# Fitting a nanobody to a helix of the ribonuclease P protein

The site on this target, the ribonuclease P protein component from Betaproteobacteria, poses a problem of mixed chemistry. Its helix interleaves nonpolar side chains with charged ones, and the neighboring loops add more polar groups. A binder has to cover the greasy surface without stranding charges away from water.

Target sequence: MISSKLPRESRLCGAANYTGRFAAKIRSGHFILLSRENSASIGRIGVSLSKKHIPLAVVRNRVRRQVKELFRTSDCLARSEDLVIRATKEIMKADLVAIKLELTQLWSQRKK

Starting nanobody: QVQLQESGGGLVQPGGSLRLSCAASGSIFSSGTFGWYRQVPGKERELVATIFRDGFEVFADSARGRFTISRGNAKNTVYLQMNNLKPEDTAVYYCWSASDRPGETETWGQGTQVTVSS

All structures and outcomes here are computed from models of the interface, not measured. Numbering runs sequentially along each chain, without an antibody numbering scheme. Each round mutates the parent sequence, the best nanobody so far, and is compared with it.

At the outset, the nanobody's CDR2 lies across the target's A98, L101 and E102 and reaches the loop at H30. CDR1 meets target D95, while CDR3 sits by target M92, K93, A94 and V97.

## CDR1 and the CDR2 hairpin

The first round, G32→S in CDR1, is predicted to boost binding. Neither glycine nor serine keeps a steady hold on the target, so contacts do not explain the gain. Serine allows fewer backbone conformations and may steady the loop. S32 joins the parent sequence.

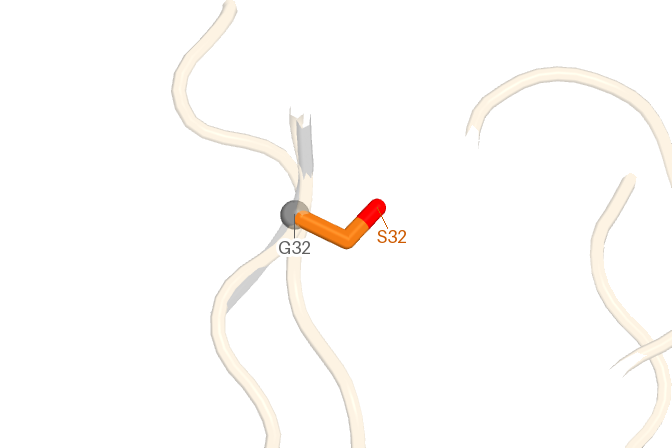
G32→S, with the old binder laid onto the new pose and no target residue near enough to draw; close-ups show old side chains in gray, new ones in orange and target residues in blue. Each close-up shows one of several predicted models, with close polar atoms joined by dashes; the text counts only contacts that most of the models share.

With F56→R/V58→F in CDR2, predicted affinity decreases sharply. In the parent, F56 rests against target S28, G29 and E102, and V58 against A98, L101 and E102. The variant has no reliable docked position. A ring at 58 may crowd the helix, but the added charge at 56 could also be responsible.

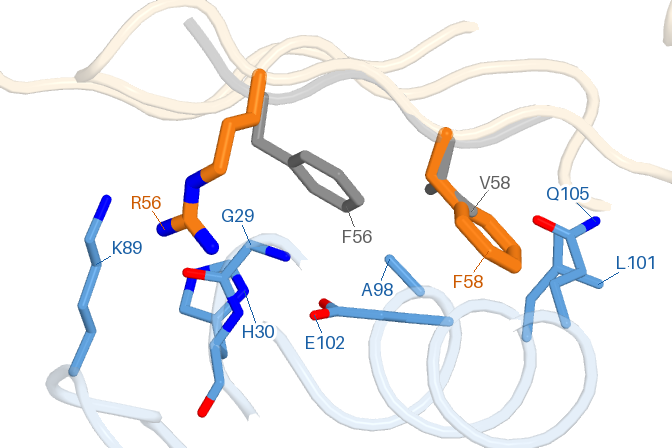
F56→R/V58→F laid onto the parent's pose, near target G29, H30, A98, L101 and E102.

The CDR2 pair D54→S/F56→Y leaves the ranking about level. Serine gives up the salt bridge from D54 to target K89, while tyrosine covers S28, G29 and E102 as phenylalanine does. The extra hydroxyl appears to be tolerated on this polar surface.

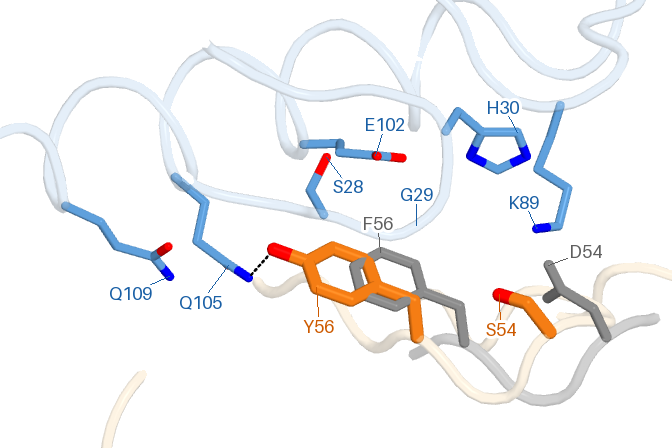
D54→S/F56→Y beside target S28, G29, K89 and E102.

## CDR3 and the start of the helix

D100→W in CDR3 makes little difference to predicted binding. Aspartate only grazes target M92, whereas tryptophan lies against both E90 and M92. Covering more surface need not pay, perhaps because some of it is charged and prefers water.

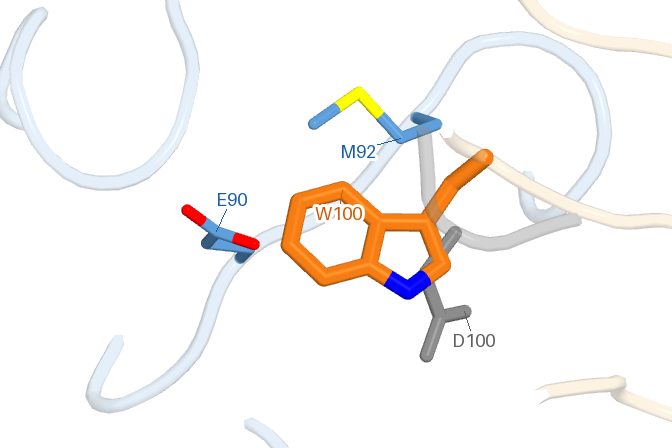
D100→W next to target E90 and M92.

Further along CDR3, P102→L is predicted to bind far worse. The proline has no lasting contact with the target, yet the leucine variant fails to settle into a dependable pose. No lost contact accounts for this, so the effect may be indirect.

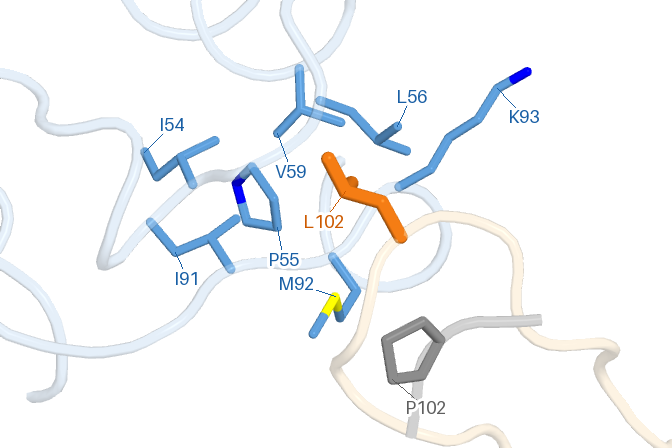
P102→L laid onto the parent's pose, near target I54, P55, L56, M92 and K93.

## Polar partners around CDR2 and CDR3

On its own, D54→S ranks about the same as the parent sequence. The salt bridge to target K89 again disappears, with nothing in its place. Exposed ion pairs often contribute little, since water solvates the separated charges well.

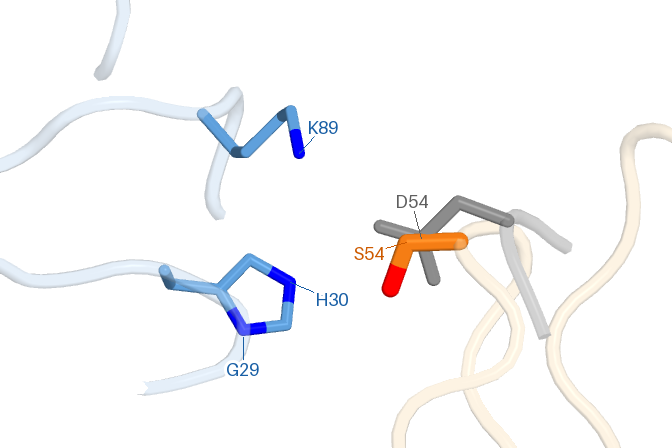
D54→S near target G29, H30 and K89.

Predicted affinity also holds steady with F52→Y/D54→N in CDR2. Tyrosine keeps the ring's contacts with target H30, D95 and A98, and adds hydrogen bonds to E102 and the A98 backbone. Asparagine trades the K89 salt bridge for a hydrogen bond to the backbone of target G29. In CDR3, W96 gains contact with target V97, and D100 with K93 and the A94 backbone. The new bonds may merely replace those these groups would make with water.

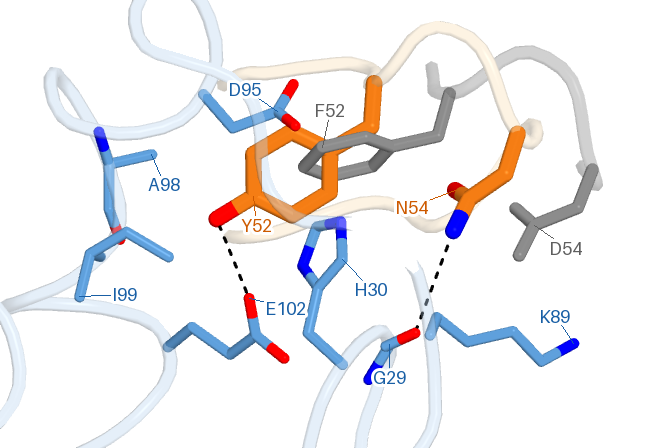
F52→Y/D54→N among target G29, H30, K89, D95, A98 and E102.

P102→R in CDR3 has no appreciable effect on the ranking. Like proline, arginine forms no steady target contact. Proline's rigidity is therefore not essential, and leucine's trouble may stem from placing a greasy side chain here.

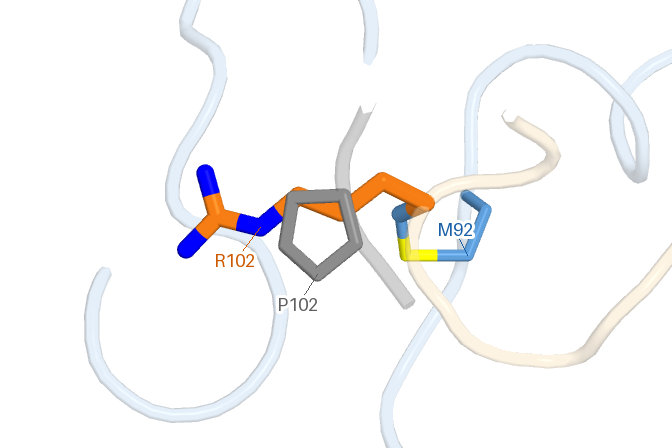
P102→R with target M92 nearby.

## CDR1 opposite target D95

T33→Y in CDR1 is predicted to diminish binding greatly. Threonine only brushes target D95 in this parent, and with tyrosine the model finds no convincing placement for the nanobody. A large ring may not fit so close to the helix.

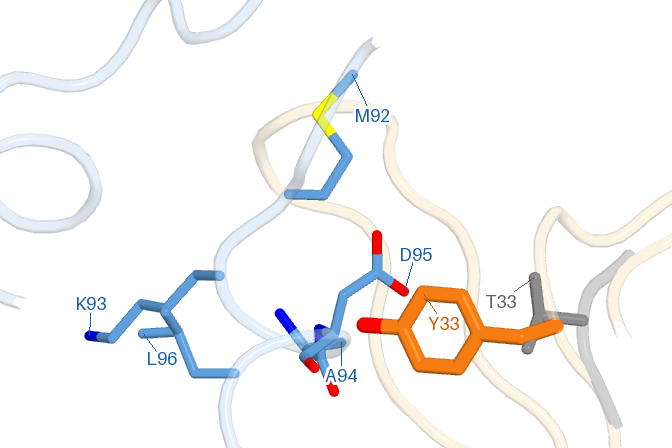
T33→Y laid onto the parent's pose, facing target M92, K93, A94, D95 and L96.

The combination T33→A/F52→Y ranks far lower. The parent's T33 sits lightly against target D95 and its F52 against H30, D95 and A98, but the variant's pose is uncertain. Since Y52 is tolerated alongside N54, suspicion falls on alanine, which may leave a gap, though this round does not isolate it.

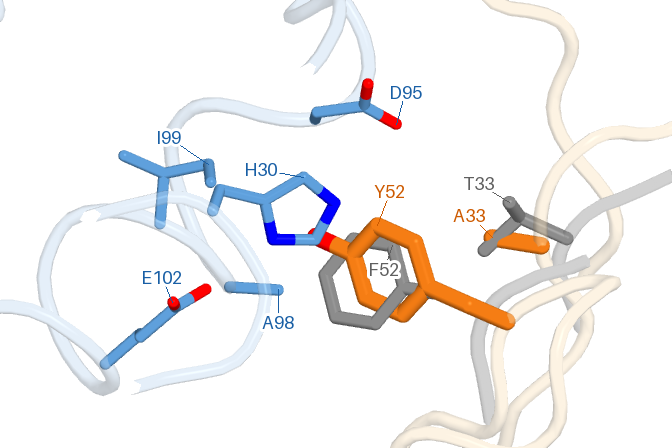
T33→A/F52→Y laid onto the parent's pose, near target H30, D95, A98 and E102.

## Along the helix and the H30 loop

Predicted affinity increases with F59→I, at the end of CDR2. F59 hydrogen-bonds to target Q105 through its backbone, while isoleucine makes only glancing contact with L101 and Q105. The gains appear elsewhere: V58 meets target Q105, W96 meets V97, and D100 bonds to the A94 backbone. The β-branched residue, well suited to a strand, may help seat the whole binding face. I59 is carried forward.

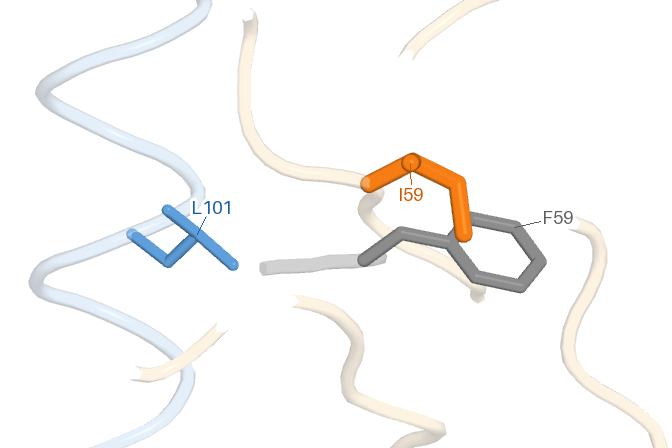
F59→I beside target L101.

Back in CDR1, T33→I is predicted to bind much worse. Threonine donates a hydrogen bond to target D95 in the current parent; isoleucine cannot, and only skims A94, D95 and A98. CDR2 suffers too, as R53 loses its salt bridge to target E90, D54 its bond to H30, and V58 its contact with Q105. Isoleucine seems to unsettle the fit in this setting.

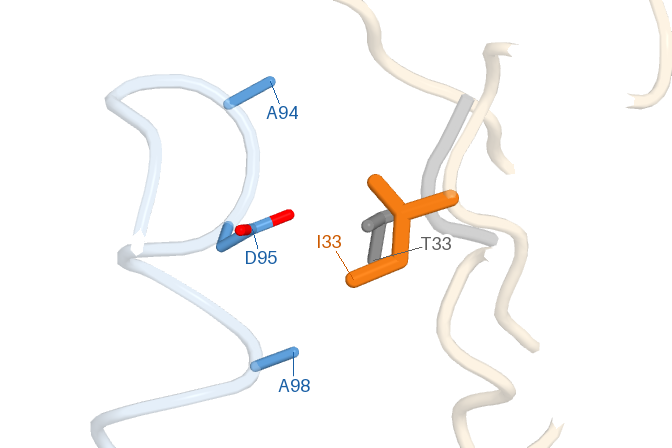
T33→I facing target A94, D95 and A98.

F52→M in CDR2 ranks level with the parent sequence. Methionine covers target H30, D95, A98 and I99 just as the ring does, although F56 slips off target S28 and V58 off Q105. This position appears to need nonpolar bulk more than aromaticity.

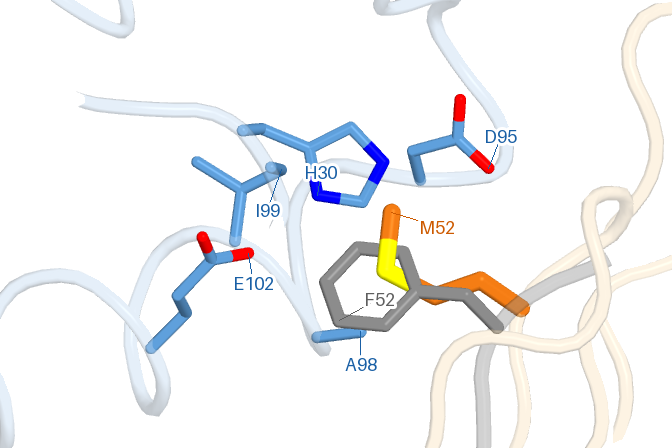
F52→M against target H30, D95, A98 and I99.

T33→I/F56→T, spanning CDR1 and CDR2, is predicted to bind better. I33 gives up the hydrogen bond to target D95 but now rests properly on A94, a nonpolar match. T56 touches only target H30, where phenylalanine also reaches S28, G29 and E102. V58 loses contact with target Q105, and D100 no longer packs against A94.

Because T33→I alone ranks far lower, the change at 56 evidently rescues it, perhaps by letting the nanobody shift. F56→T is not tested alone, so the gain belongs to the pair. Both mutations enter the parent sequence.

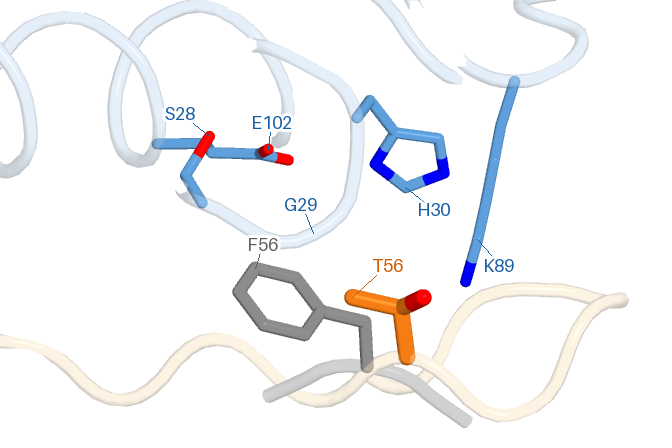
F56→T, from the T33→I/F56→T pair, near target S28, G29, H30 and E102.

T56→Y in CDR2 leaves predicted affinity essentially unchanged. Tyrosine extends from target H30 to S28, G29 and E102 and bonds to the G29 backbone, while framework L47 loses touch with target L101. A large ring is thus compatible with I33, so smaller size alone cannot explain the rescue. A hydroxyl, which threonine and tyrosine share, may matter.

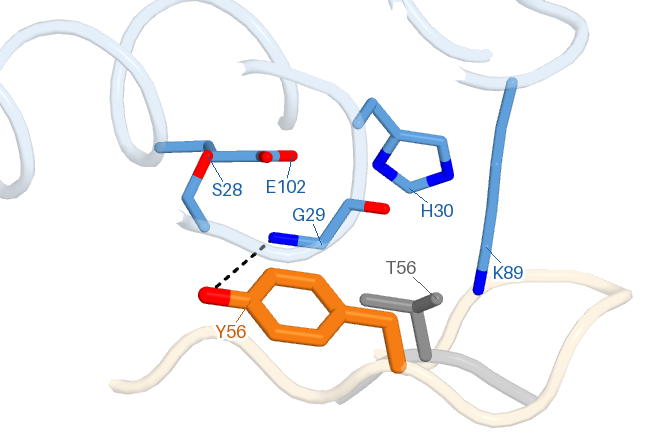
T56→Y beside target S28, G29, H30 and E102.

V58→S in CDR2 is predicted to diminish binding steeply. Serine still touches target L101 and E102, but offers the leucine far less nonpolar surface than valine does, a likely cause. D54 switches from target H30 to K89 and framework D61 loses its hydrogen bond to Q105, while D100 regains packing on A94.

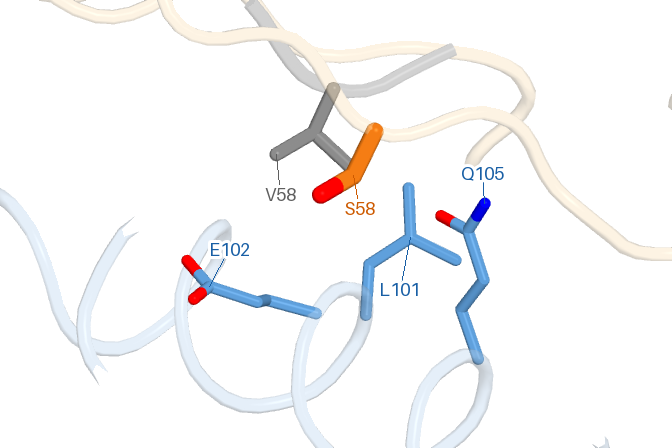
V58→S against target L101, E102 and Q105.

V58→S/S99→I also ranks far lower. S58 again sits on target L101 and E102, and CDR3 position 99 only grazes A94 with either side chain. I33 leaves target A94, R53 leaves M92, and D54 again trades H30 for K89, while framework R64 picks up Q105. V58→S alone suffices for a large drop, and I99 does not repair it.

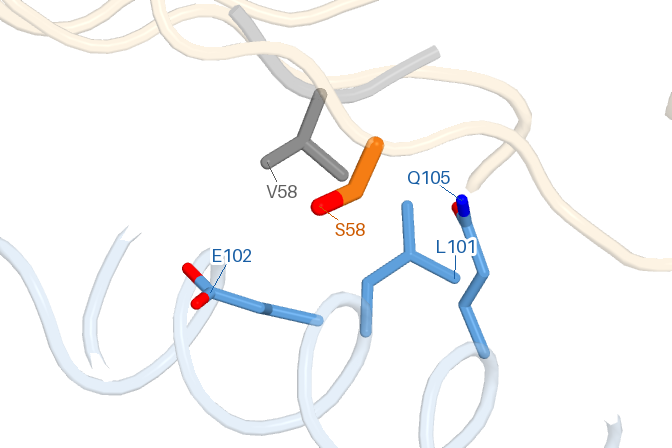
V58→S, from the V58→S/S99→I pair, by target L101, E102 and Q105.

## What this target wants from a binder

The best design carries G32→S/T33→I/F56→T/F59→I. It ranks far higher than the starting nanobody, and its interface is predicted with confidence.

Final nanobody: QVQLQESGGGLVQPGGSLRLSCAASGSIFSSSIFGWYRQVPGKERELVATIFRDGTEVIADSARGRFTISRGNAKNTVYLQMNNLKPEDTAVYYCWSASDRPGETETWGQGTQVTVSS

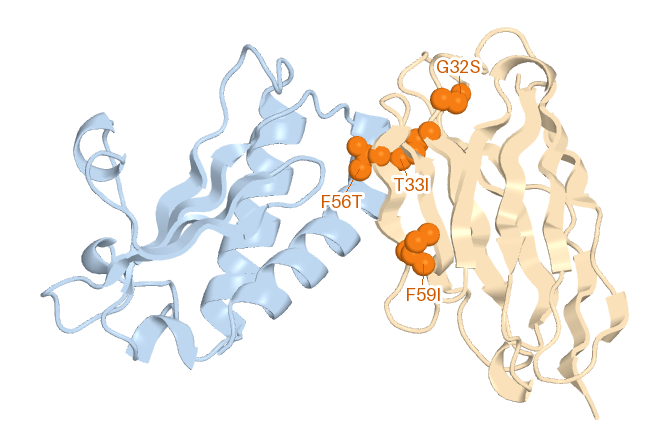
The final complex, with the target in pale blue, the binder in pale orange and side chains that differ from the start as orange spheres.

The predictions favor nonpolar cover along the helix: a compact hydrophobe such as V58 over target L101, and phenylalanine or methionine at 52 over H30, A98 and I99. The nanobody's L47, T50 and W96, never varied, complete the cover of target L101, A98 and V97. Polar contacts border it, with R53 pairing with target D95, D61 and the I59 backbone bonding to Q105, and D100 bonding to the K93 and A94 backbone.

Serine at 32 and isoleucine at 59 are favored despite little direct side-chain contact. Position 33 is sensitive, and isoleucine there is favored only with threonine or tyrosine at 56, not phenylalanine. Positions 54 and 100 tolerate the substitutions tried, with no predicted gain.

The models argue against serine at 58, tyrosine at 33 and leucine at 102 on the nanobody, and against the pairs F56→R/V58→F and T33→A/F52→Y. They also give little reason to add hydrogen bonds or bulk at the rim simply to make more contacts.